A nanobody against LldG: reading an interface through its mutations

The target is LldG, an L-lactate dehydrogenase complex protein from Streptomyces; the sequence may represent just one domain of it.

Target: MPESCQDDVVNASEQVGELLGSLLGPREVYVRSGVGSVADLPSEIHALARTAQEEWAAHADERIPEPSPTEVADALQVVDVGSSASLLASLATESLVWSGVMLQDQIHARQVAEQIVSRLGNEATWMTNLKLAPGPLKEVASSPVTRHTFDGVIAGANGDVFAVLLQVGDD

The binder is a nanobody of 113 residues.

Starting design: QVQLQESGGGLVQPGGSLRLSCAASGTTSPLLLLGWYRQAPGKERELVASITYRSRANYAESVEGRFTISRDNVKNTLYLQMNSLKPEDTAMYYCRDILSGSWGQGTQVTVSS

The two are predicted to dock like this:
Amino acid sequence: MPESCQDDVVNASEQVGELLGSLLGPREVYVRSGVGSVADLPSEIHALARTAQEEWAAHADERIPEPSPTEVADALQVVDVGSSASLLASLATESLVWSGVMLQDQIHARQVAEQIVSRLGNEATWMTNLKLAPGPLKEVASSPVTRHTFDGVIAGANGDVFAVLLQVGDD
Amino acid sequence: QVQLQESGGGLVQPGGSLRLSCAASGTTSPLLLLGWYRQAPGKERELVASITYRSRANYAESVEGRFTISRDNVKNTLYLQMNSLKPEDTAMYYCRDILSGSWGQGTQVTVSS
Repeated sequence: MPESCQDDVVNASEQVGELLGSLLGPREVYVRSGVGSVADLPSEIHALARTAQEEWAAHADERIPEPSPTEVADALQVVDVGSSASLLASLATESLVWSGVMLQDQIHARQVAEQIVSRLGNEATWMTNLKLAPGPLKEVASSPVTRHTFDGVIAGANGDVFAVLLQVGDD
Repeated sequence: QVQLQESGGGLVQPGGSLRLSCAASGTTSPLLLLGWYRQAPGKERELVASITYRSRANYAESVEGRFTISRDNVKNTLYLQMNSLKPEDTAMYYCRDILSGSWGQGTQVTVSS
């Protein structure tokens, strides 16, 4: 690849990282981004899940094995690009544990989500562990990607840059 | 590099059925997430259905209840059973290995009187 193409990828990755970073704050929300492709998403989700699990409990029950990257891939389904910004914003803001609880500002989260999706472009592949259905996010079925009682992830990549947002919770 | 070859397309009347197949070769690794996409003339390529290695299936709303995705992990083959076909299902159908991004060449499905 030409050197200028590599600089463009690194710059795009940094811009996505700054946008995702603005969604940090709630203890439930974790983000990860970088240079990478769709094939990297199961491993990048797994790495982010480990960070969340470590922060939530020093003495977590280690008898419950965390999903491997292969098991994470089996939990995922593709999300249409047109729905990805809405899901990303919802996972950044709506508690998976408590109905009606907002973890942070929805207007900001929606604006950031739209920018991330736009920067990855229409050719990006987006994935989630949630079984998409109408209604509150708490009531949506999911396949686990962490040891947490509740988890929801949205991850996207365009062949050069990836973005991951994870919400976790225990009751 | 995974190679994907679709077959089974054709001309069918409304209300009819077709079964698409996609043979995968060129890899010994499990194909963890596979999908069928379609592209109608003048429209963008859209996901129709996807399936994981353990056969967890997901469908576009427009085809749910009419189409069934399945896979045979021994034969490395992906299938799409299409029932109750409508003229709006007319499109080129593509098989995809979603994680690698590889596409097949496509097979045409035409639903017409």

The target's site comprises helical residues V38, A39, P42, T70, A73, D74 and A75, strand residues T125 and M127, and loop residues L76, Q77, V78, K131 and S143. Numbering is sequential along each chain and follows no antibody scheme. Structures and binding changes alike are computed predictions, not measurements.

At the start, the binder's CDR1 sets L32 against target A73 and L33 against M127, while framework L47 rests on target V78. CDR2 supplies mostly polar contacts and CDR3 mostly nonpolar ones. Every mutation is made in the binder and compared with the reference, the best design so far.

1. With L99D, the binder is predicted to hold the target less firmly. In CDR3, L99 lies against target V38, P42 and M127, and its backbone hydrogen-bonds to that of A39. The aspartate variant has no reliable pose. Burying a charge among nonpolar residues probably costs too much, and leucine stays.

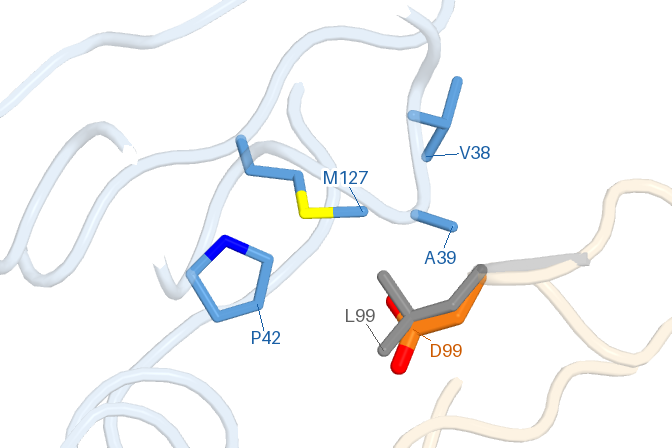
L99D laid onto the earlier pose near target V38, A39, P42 and M127, with the old side chain gray, the new one orange and target residues blue. Here and below, any dashes link polar atoms that lie close in one sampled model; the text goes by what most predictions agree on, which may be fewer bonds.

2. With R56S, the modelled association seems to deteriorate. R56 in CDR2 hydrogen-bonds to target S143, whereas the serine variant cannot be placed with confidence. Serine can also form hydrogen bonds, but presumably lacks the reach. Arginine is kept.

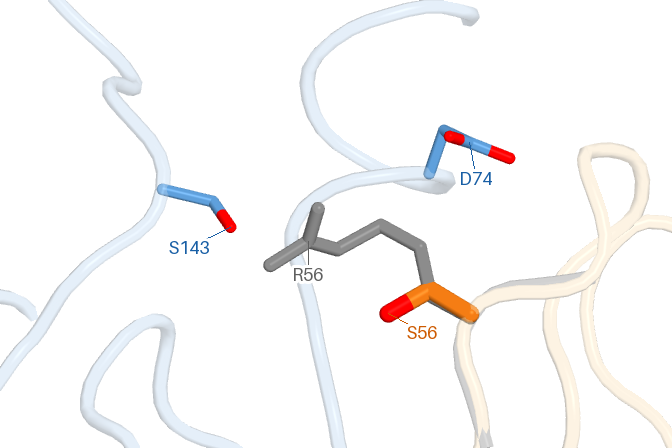
R56S laid onto the earlier pose, with target D74 and S143.

3. Carrying I98L, the predicted complex appears less stable than the reference. I98 in CDR3 sits against target V78; with leucine, the binding arrangement becomes uncertain. The two side chains are isomers, so the likely issue is shape: isoleucine branches nearer the backbone. I98 remains.

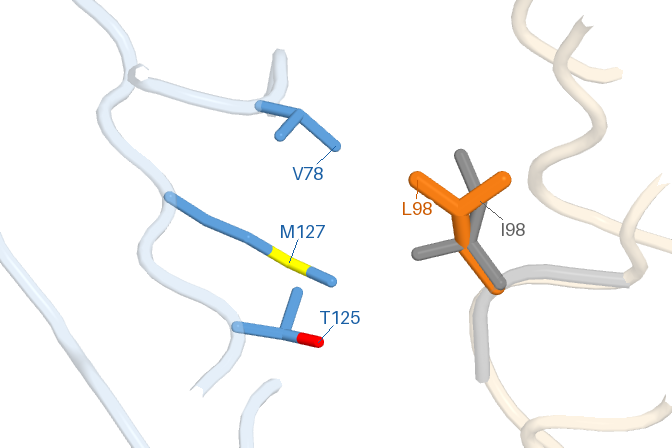
I98L laid onto the earlier pose, with target V78, T125 and M127.

4. All told, the L99M variant is predicted to bind more strongly. Methionine keeps leucine's contacts with target V38, P42 and M127 and the backbone bond to A39, and now packs against A39 too. A longer, flexible, unbranched side chain plausibly fits this nonpolar patch more closely. This variant becomes the reference.

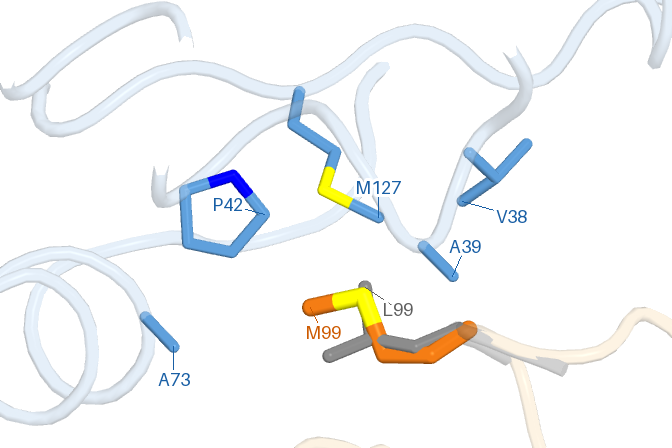
L99M with target V38, A39, P42, A73 and M127.

5. The predicted effect of I98S is that binding gets much weaker. Isoleucine covers target V78, and no dependable pose emerges with serine. A small polar group probably leaves that hydrophobic surface poorly covered. The mutation is dropped.

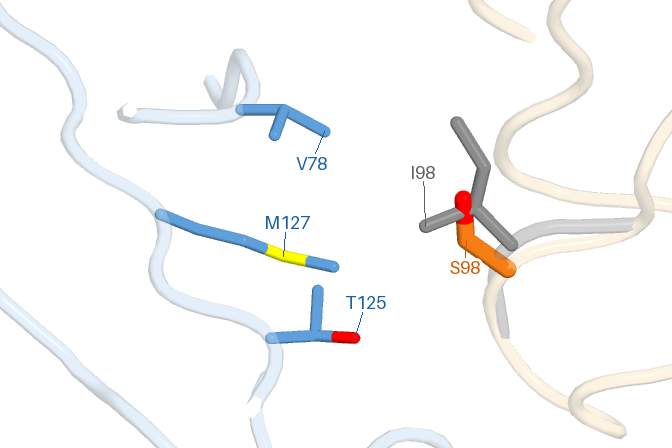
I98S laid onto the earlier pose, with target V78, T125 and M127.

6. Where I98L is made again, now alongside M99, predicted affinity falls sharply. As before, isoleucine's contact with target V78 gives way to an uncertain pose. Leucine loses on both backgrounds, which suggests that hydrophobicity alone is insufficient here. I98 stays.

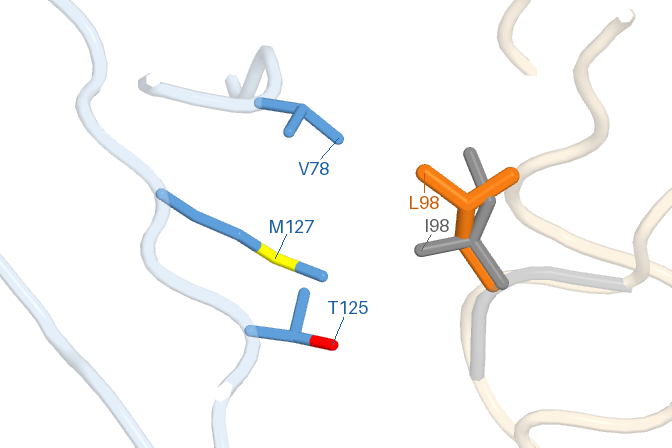
I98L laid onto the earlier design's pose, beside target V78, T125 and M127.

7. With Y53V, the binder is expected to hold the target far less firmly. Y53 in CDR2 bonds to target D74 through its backbone, and the valine variant has no trustworthy placement. Valine has the same backbone groups, so the contact does not explain the loss; tyrosine may help shape the loop. It is retained.

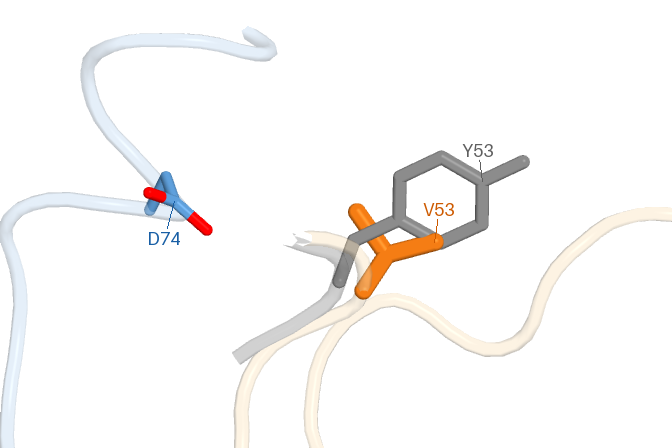
Y53V with target D74.

8. With T52S, the computed association seems to deteriorate greatly. T52 in CDR2 both hydrogen-bonds to target D74 and packs against it. Serine keeps the hydroxyl, yet yields no settled pose. Threonine's methyl group may add packing or orient the hydroxyl, and T52 is kept.

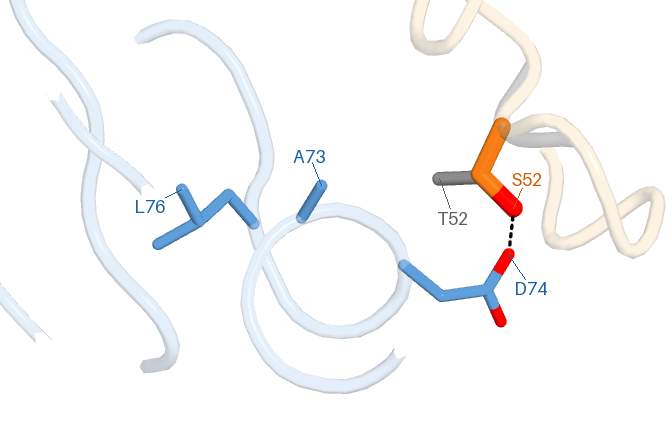
T52S with target A73, D74 and L76.

9. Carrying L32V, the modelled complex appears much less stable than the reference. L32 in CDR1 leans on target A73, while the valine variant's position is unresolved. Valine is one carbon shorter and may not reach so small a partner. Leucine stays.

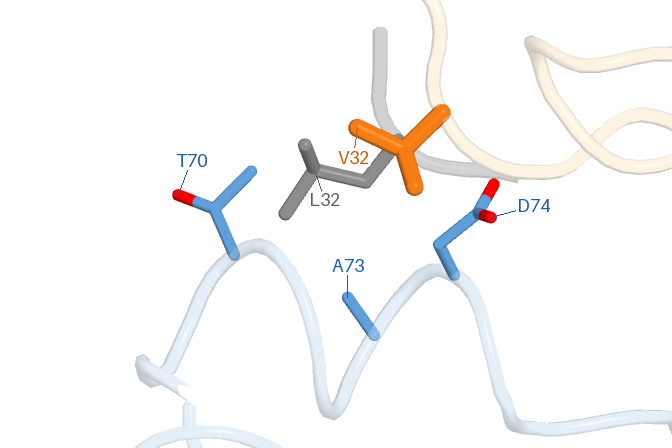
L32V with target T70, A73 and D74.

10. All told, the R54P variant is predicted to bind far more weakly. In the current reference, R54 of CDR2 forms a salt bridge with target E71, packs against D74 and bonds to D74 through its backbone. Proline gives no reliable pose. Its ring restricts the backbone and removes the amide hydrogen, either of which could disrupt the bond to D74. The reference is unchanged.

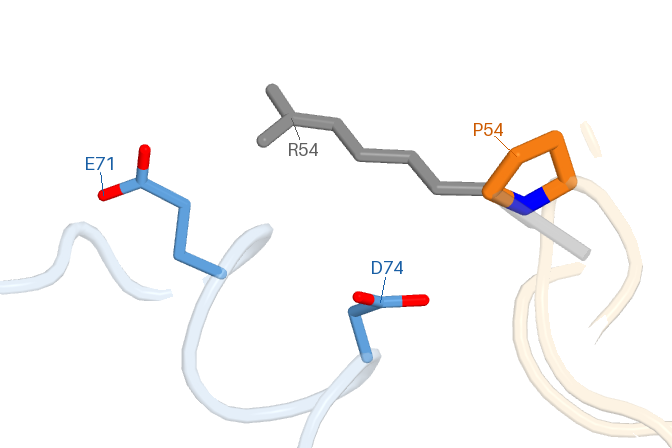
R54P with target E71 and D74.

11. The predicted effect of R54G is that binding gets stronger. Glycine keeps the backbone bond to target D74 but gives up the E71 salt bridge and the packing on D74; the binder's Y53 also loses its backbone bond to D74. These losses do not explain a gain. Taken with proline, the result suggests that backbone freedom matters more here than the side chain. This variant becomes the reference.

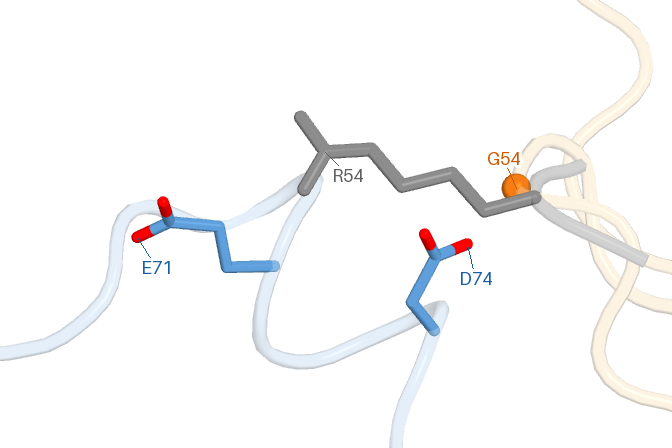
R54G with target E71 and D74.

12. Where M99E is made, expected affinity drops steeply. Methionine contacts target V38, A39, P42 and M127, whereas the glutamate variant cannot be placed reliably. Glutamate is similar in length, so charge is the likely cause, as with aspartate earlier. M99 remains.

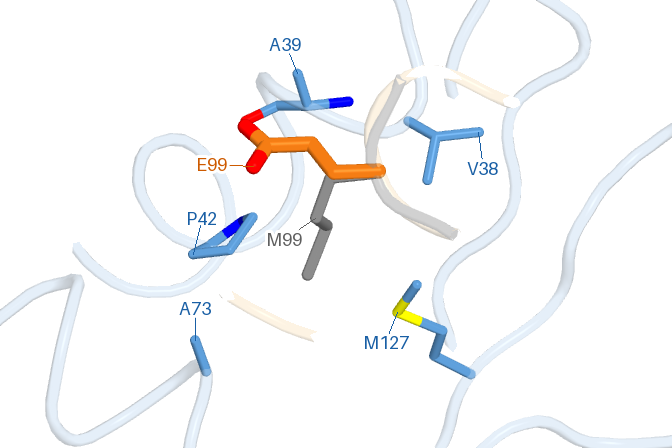
M99E laid onto the earlier pose, with target V38, A39, P42, A73 and M127.

13. With T52Y, the binder is predicted to hold the target much less firmly. Threonine's hydrogen bond and packing at target D74 give way to an uncertain arrangement. Tyrosine also carries a hydroxyl, but at the end of a ring that is probably too bulky here. The mutation is discarded.

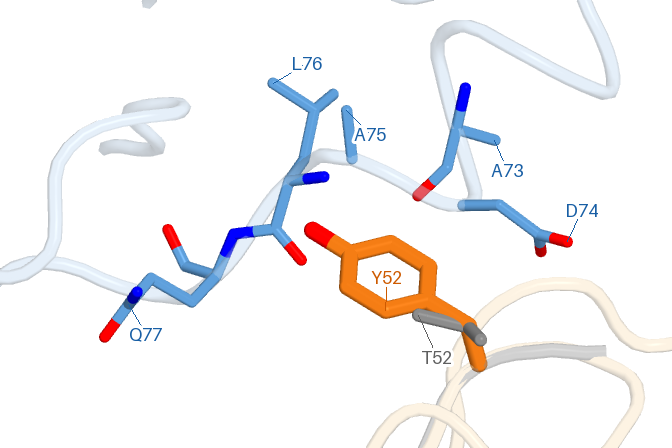
T52Y laid onto the earlier pose, with target A73, D74, A75, L76 and Q77.

14. With T52K, the modelled association seems to deteriorate severely. Lysine could in principle pair with target D74, threonine's partner, but no convincing pose results. With serine, tyrosine and lysine all losing, this position appears to need threonine's particular size and geometry. T52 stays.

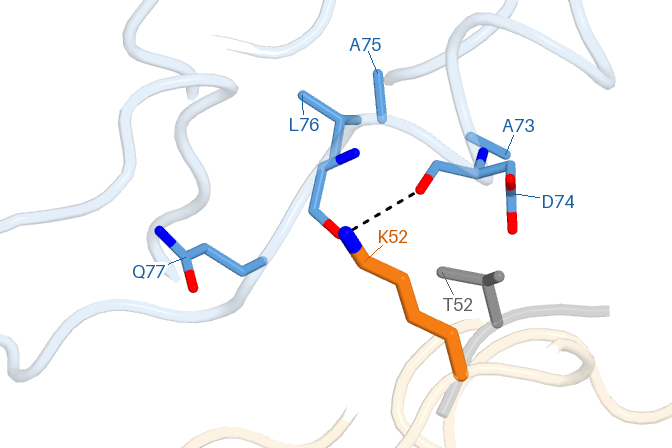
T52K with target A73, D74, A75, L76 and Q77.

15. Carrying R96H, the predicted complex appears more stable than the reference. R96 in CDR3 only grazes target T125, and histidine makes no consistent contact with the target. The contacts therefore do not account for the gain; a shorter, mostly neutral residue may help indirectly by settling the loop. This variant becomes the reference.

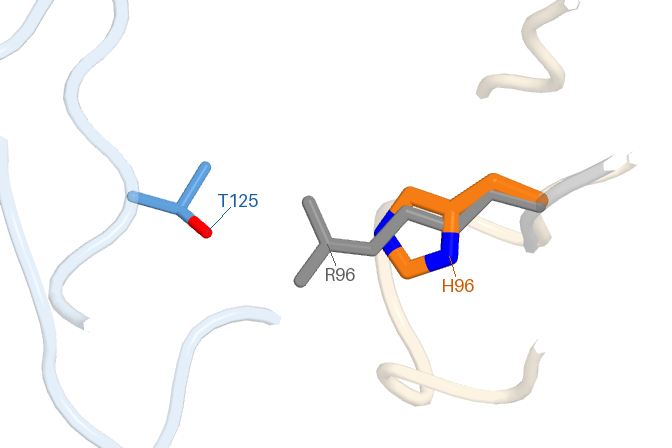
R96H with target T125.

16. All told, the N58W variant is predicted to bind far more weakly. N58 in CDR2 began with a hydrogen bond to target Q77 and in the current reference simply packs against it. Tryptophan forms a hydrogen bond to Q77 instead, yet the design fares worse, perhaps because the large ring is hard to accommodate. A new bond does not guarantee a better interface, and N58 is kept.

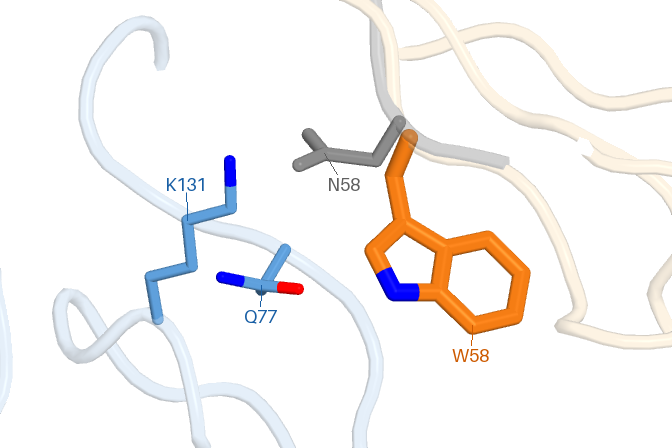
N58W with target Q77 and K131.

The best design carries L99M, R54G and R96H. It is predicted to bind far better than the start, although its modelled interface is only moderately certain.

Final design: QVQLQESGGGLVQPGGSLRLSCAASGTTSPLLLLGWYRQAPGKERELVASITYGSRANYAESVEGRFTISRDNVKNTLYLQMNSLKPEDTAMYYCHDIMSGSWGQGTQVTVSS

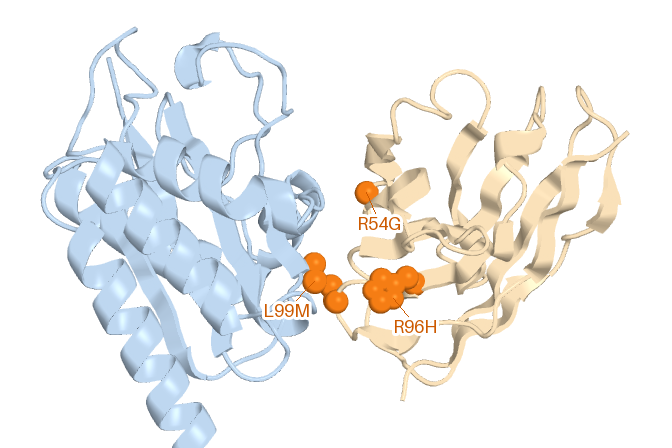
The whole final complex, with the target pale blue, the binder pale orange and the side chains that differ from the start as orange spheres.

What does this target want from a binder? The predictions favor well-fitted nonpolar side chains on its hydrophobic surfaces: methionine at binder position 99 against target V38, A39, P42 and M127, isoleucine at 98 against V78, and leucine at 32 against A73. The binder's L33 and L47 add packing on M127 and V78, but neither was varied.

Around target D74, the predictions favor precise polar contacts from CDR2: threonine at 52, glycine at 54 bonding through its backbone, and arginine at 56. In the final model, that arginine bonds to the backbone of target D74, A75 and L76 rather than to S143, and packs against A75. Asparagine at binder position 58 rests on target Q77. Tyrosine at 53 and histidine at 96 are also preferred, probably for indirect reasons.

The predictions disfavor acidic residues at binder position 99, proline at 54, long or bulky side chains at 52, tryptophan at 58, and the smaller residues tried at 32, 53, 56 and 98. Even changes as conservative as I98L and T52S weaken predicted binding, so shape appears to matter as much as chemical class.